A binder for this site on a Bacillales flavodoxin had to cover a largely hydrophobic surface, where leucine, isoleucine, methionine and aromatic side chains lie among helices and loops bordered by lysine and arginine. The chemical problem was to match both the shape of that surface and its polar rim. All structures and binding effects described here were computed, and none was measured.

The target sequence was: MTHTIYIVLTKTGTLLSKAIGMYTGKEMNHASIAFDEGLFEMYSFGRRQLNNPLSGGFLREDAERGLFELADCVIYRCTISHYQYLDMMKIVRYMYWNRNRYKYNFIGLFGVVMQKEVRRERAYFCSQFVATLLKVGGLKVYQNPALMTPHCLAQLPYLEKVFAGKLADYLQGVRAPVMLYG

The starting design, a 72-residue minibinder, was: NNDKNIIEAAKLALKVAKEMKKQIEAKAASGEEDEEEAEELIDMLDMVMDGLKEVEDEAKELYEEAEKLKNQ

A model of the two together, with the target as the first chain:
Amino acid sequence: MTHTIYIVLTKTGTLLSKAIGMYTGKEMNHASIAFDEGLFEMYSFGRRQLNNPLSGGFLREDAERGLFELADCVIYRCTISHYQYLDMMKIVRYMYWNRNRYKYNFIGLFGVVMQKEVRRERAYFCSQFVATLLKVGGLKVYQNPALMTPHCLAQLPYLEKVFAGKLADYLQGVRAPVMLYG
Amino acid sequence: NNDKNIIEAAKLALKVAKEMKKQIEAKAASGEEDEEEAEELIDMLDMVMDGLKEVEDEAKELYEEAEKLKNQ
């Protein structure tokens, strides 16, 4: 039994990501991991409140709402074993049940800009979370998760690009049921 | 030692955030960036700088407590 997982890179246009992009000259995408083609089980670390960059943590993301509604994206996939899936989902479920204990690692994100590893207890930024989860699942990530960028995730050799365009268009293609006579 | 690393990281992040703010202000003054967008970015960076300072202060308190215990 095997499972397919998806790495979703989106241009969400958050104020912090824009500021970092202006400073570095490199676009800073948002990174999420999903466990189904329809992106119903999509997870990352991000803001809980749009108006407060410090109010963030673990999120089950709704690909149809908020900043995702108009987002450009690139979506990658790879196949994993059932045991790799179980290892990853154990972490995801634990983080979901304990989500109030997790925070967004905004200092670590600055650490990426400065090439300085910053690890904080129960704190992750988006690409750090994705890389950590891949590593828990036994996949090689080729970079310290605390220094992982969405660009580096896109370079992982086992990923297959399966879509580039508007996230809403992707979802229309994979979520739309075929209605017979209705 | 982790507290000391966090203190150093917070100080460097504050420096970077201040540089980002200056860059955005300069771009707004020159017309390279929309003034309303620049204000939003600056307000967000001010909030981030406040948060960074809070983390730095907390880490300093923890570091100083650890140093006292080490000298007993």

The binder met the target mainly through two helices. Each trial altered the current lead, initially this starting design, and was judged against it.

The first trial made the substitution M47W in the second helix, where methionine lay against the target's loop residues Asn52 and Pro53. The modelled interaction got weaker. Tryptophan kept those contacts and reached the target's Asn51, but binder Asn5 lost its hydrogen bond to target Lys116. The rigid ring may have shifted the binder enough to disturb the far end of the interface.

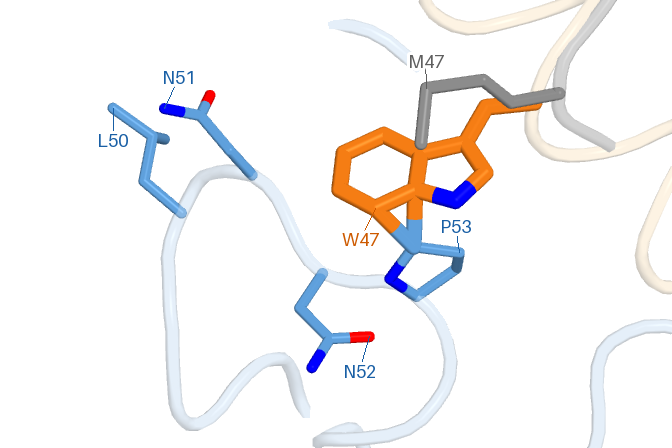
M47W beside target Asn51, Asn52 and Pro53, with the old side chain in gray, the new one in orange and target residues in blue. Each close-up shows one of several predicted models, with close polar atoms joined by dashes; only those that persist from model to model count as bonds in the text.

L41W replaced a second-helix leucine that rested on the target's Leu15 and Lys18. The result was a large predicted loss, and the binder could no longer be placed reliably. There was probably too little room for an indole ring against this target helix.

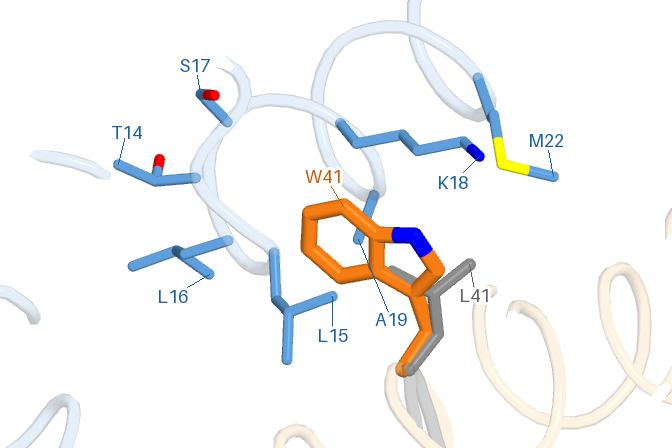
L41W, laid onto the earlier design's pose, near target Leu15, Lys18, Ala19 and Met22.

Next door, E40I changed a glutamate that touched target Leu15. It was predicted to be neutral and was not kept. Isoleucine touched the same leucine, suggesting that this position gained little from being hydrophobic.

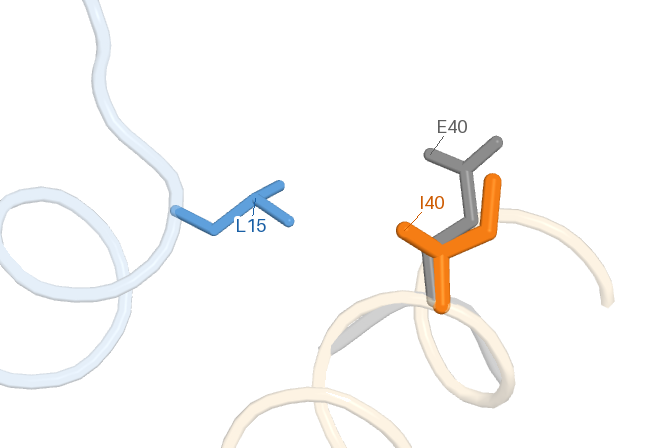
E40I next to target Leu15.

In the first helix, A9Y and A13W were tried together. Binder Ala9 sat against target Lys116 and Val118, and Ala13 against target Phe110. The pair was predicted to destabilize the complex severely, leaving no trustworthy binding geometry. Alanines at an interface often mark a close approach of the backbones, so crowding was plausible, though neither substitution could be blamed individually.

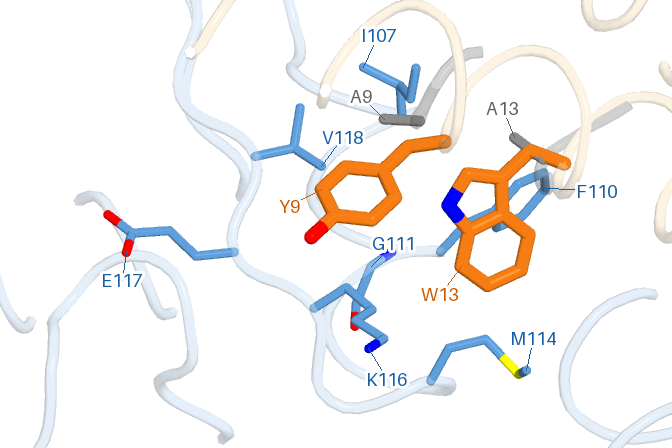
A9Y and A13W among target Ile107, Phe110, Met114, Lys116 and Val118.

The next trial combined Q23M, at a first-helix glutamine touching target Tyr23, with V55L, at a second-helix valine touching target Ile107 and Arg120. This brought a predicted gain, and the variant became the current lead. Binder Met23 spanned target Met22 and Tyr23, while Leu55 met target Phe106 and Arg120. Elsewhere, binder Ala9 gained contact with target Ile107, and Val48 with target Phe106. Better nonpolar coverage was the likely reason, but the two contributions could not be separated.

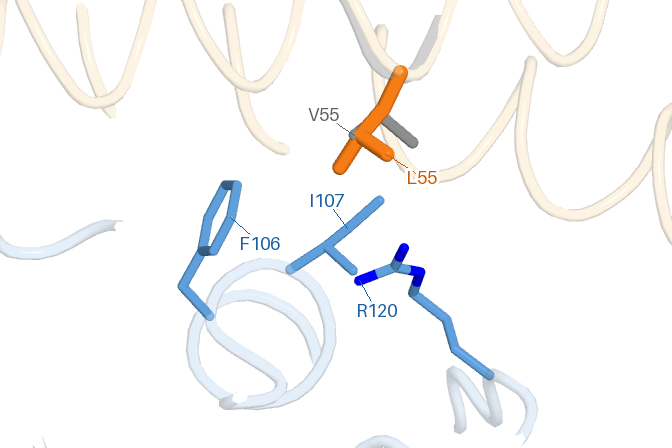
V55L with target Phe106, Ile107 and Arg120.

M44A shortened a second-helix methionine that lay on the target's Leu15, Leu16 and Pro53. The modelled interaction got stronger, and the substitution was carried forward. Alanine still touched Leu15 and Pro53, while binder Leu45 now reached target Ala19 and binder Val48 reached target Leu16. Removing bulk apparently let the neighbouring side chains settle closer.

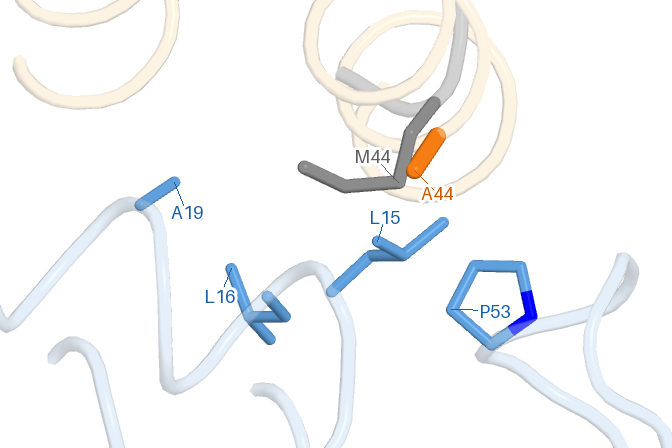
M44A facing target Leu15, Leu16, Ala19 and Pro53.

M20L and M23K then replaced two first-helix methionines. Binder Met20 contacted target Ala19, Ile20 and Tyr23, and binder Met23 contacted target Met22 and Tyr23. The variant was expected to be a much weaker binder, and its position on the target was uncertain. Branching at position 20, a charge at position 23, or both might have spoiled the fit of these flexible, nonpolar chains.

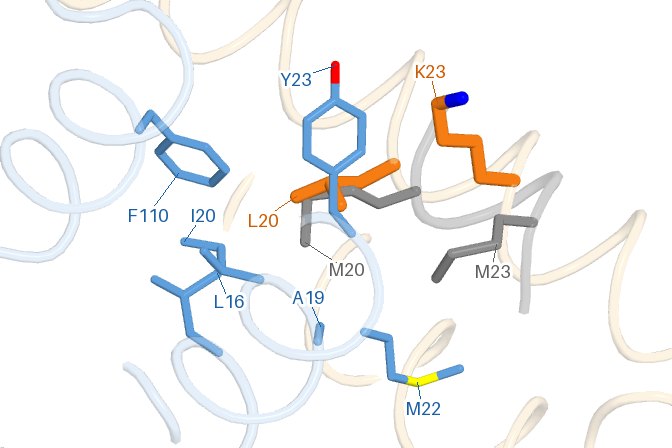
M20L and M23K near target Ala19, Ile20, Met22 and Tyr23.

V16L lengthened a first-helix valine that touched target Phe110 and Met114. It was predicted to be beneficial and joined the current lead. Leucine bridged target Tyr23, Phe110 and Val113, although the Met114 contact went and binder Glu19 stopped packing against Tyr23. The longer side chain probably filled the space between the aromatic rings better, and leucine also suits a helix better than valine does.

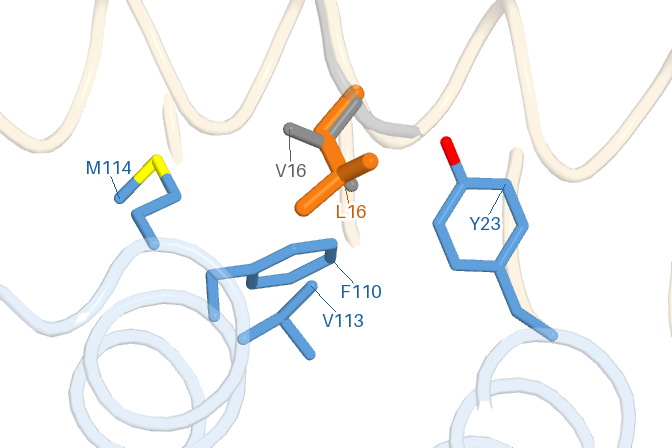
V16L amid target Tyr23, Phe110, Val113 and Met114.

Another trial paired I6L with L52D. Binder Ile6 only grazed target Ile107, Val118, Arg119 and Arg120, whereas Leu52, in the second helix, packed against target Phe106, Ile107 and Phe110. A large predicted loss followed, with no dependable model of the complex. Burying a carboxylate in that hydrophobic cluster was the likelier cause, although L52D was never tested alone.

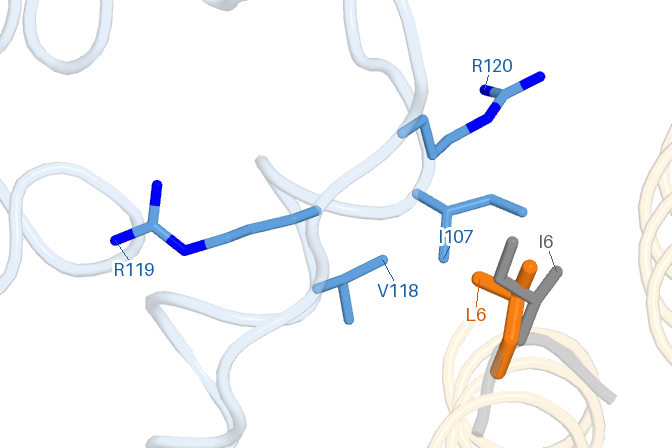
I6L near target Ile107, Val118, Arg119 and Arg120.

In the loop between the binder's helices, E33D shortened a glutamate lying against target Met22. Predicted binding was essentially unchanged, and the current lead stayed. Aspartate only brushed Met22, so that contact probably contributed little.

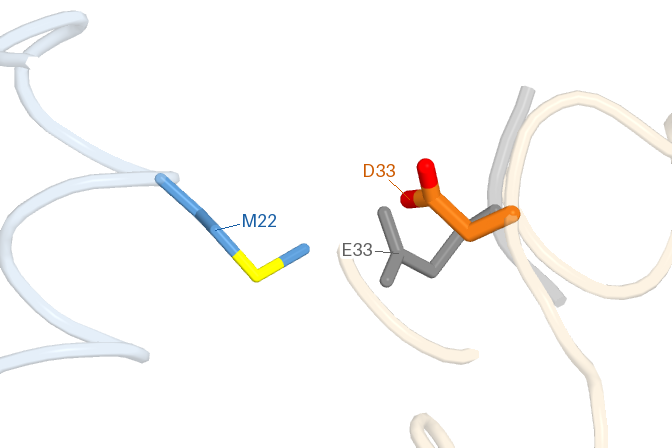
E33D beside target Met22.

L16F returned to the binder leucine that contacted target Tyr23, Phe110 and Val113. It was predicted to be deleterious. Phenylalanine kept these partners and added Met114, but binder Asn2 lost a hydrogen bond to the backbone of target Arg119, and binder Glu37 lost its salt bridge to target Lys18. The ring may have propped the surfaces apart, which would make leucine the best-sized of the residues tried here.

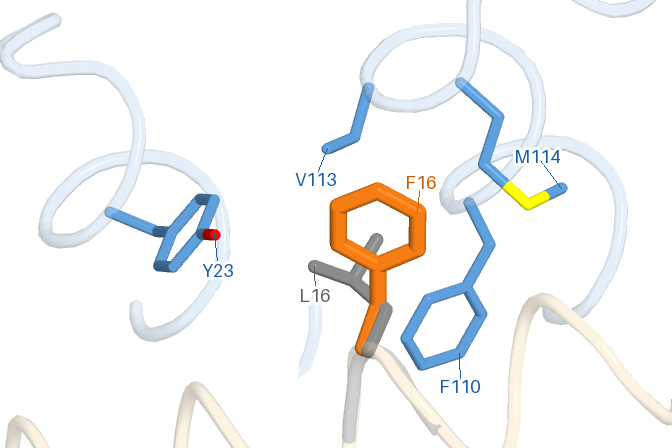
L16F amid target Tyr23, Phe110, Val113 and Met114.

A9D altered the binder alanine nestled against target Ile107, Lys116 and Val118. The modelled interaction got far weaker. Aspartate formed a salt bridge with Lys116, and binder Met20 gained contact with target Phe110, but position 9 no longer touched Ile107. Binder Asn2 also lost its hydrogen bond to the target's Arg119 backbone, and Asn5 lost those to target Lys116 and the Glu117 backbone. A larger, charged residue seemingly dislodged the start of the helix, at a cost the new ion pair could not repay.

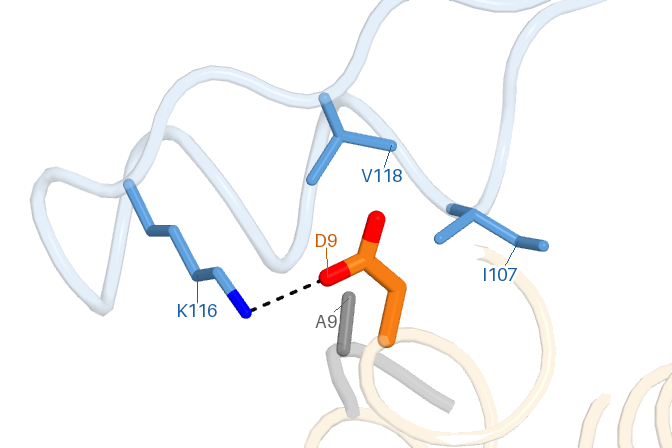
A9D with target Ile107, Lys116 and Val118.

One turn along, A13N replaced the binder alanine facing target Phe110. It was predicted to destabilize the complex greatly, and no credible pose emerged. Together with the earlier variant containing tryptophan here, this suggested a space with room for little more than a methyl group. Burying a polar amide may have added to the cost.

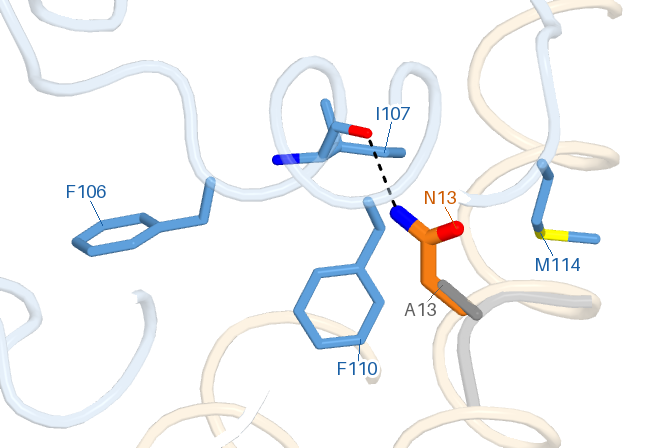
A13N near target Phe106, Ile107, Phe110 and Met114.

K27Q changed a lysine late in the first helix that made only glancing contact with target Met22. This variant was expected to be a far weaker binder and could not be positioned with confidence. So slight a contact did not explain the result.

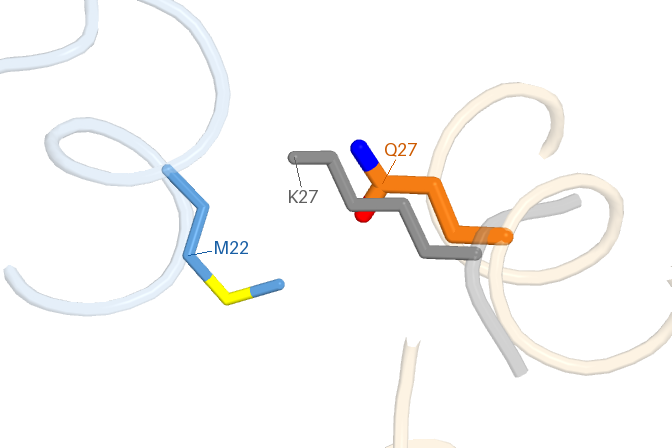
K27Q near target Met22.

A17S was combined with M49R. Binder Ala17 touched target Phe110, while Met49, in the second helix, had no consistent partner on the target. The pair was predicted to be neutral and was not adopted. Serine kept the Phe110 contact and arginine found no steady partner, though binder Leu45 lost touch with target Ala19. Serine was presumably small enough to fit.

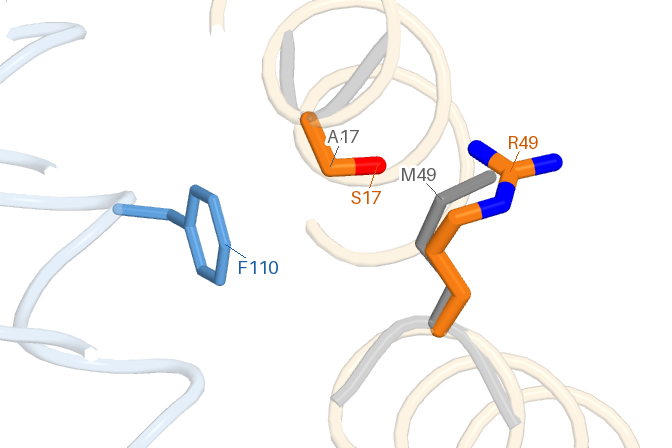
A17S and M49R, with target Phe110.

The best design overall carried V16L, Q23M, M44A and V55L. It was expected to be a much stronger binder than the starting design, and its interface was modelled with confidence.

Its sequence was: NNDKNIIEAAKLALKLAKEMKKMIEAKAASGEEDEEEAEELIDALDMVMDGLKELEDEAKELYEEAEKLKNQ

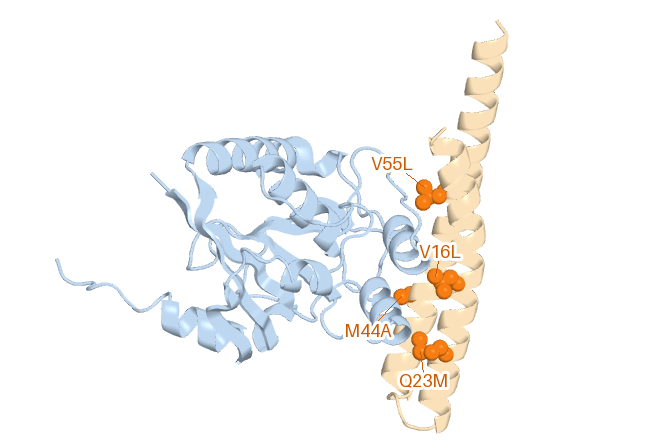
The whole final complex, with the target in pale blue, the binder in pale orange and the side chains that differ from the start as orange spheres.

For this target, the predictions favored a hydrophobic face with carefully sized side chains. Binder Leu16, Val48, Leu52 and Leu55 covered the patch around target Phe106 and Phe110, while binder Met20 and Met23 lay on target Tyr23, and Leu41 rested near target Leu15. Alanine was preferred at binder positions 9, 13 and 44, where the surfaces appeared to approach closely. At the rim, the favored design kept hydrogen bonds from binder Asn2 and Asn5 to the target's Lys116–Arg119 loop, and salt bridges from binder Glu8 to target Lys116 and from Glu37 to target Lys18. Positions 33 and 40 tolerated the changes tried, whereas Lys27 was best left alone. The predictions argued against aromatic bulk at positions 16, 41 and 47, larger or polar residues at 9 and 13, and probably charge at 52. An added contact was a poor trade when it came with the loss of polar anchors elsewhere.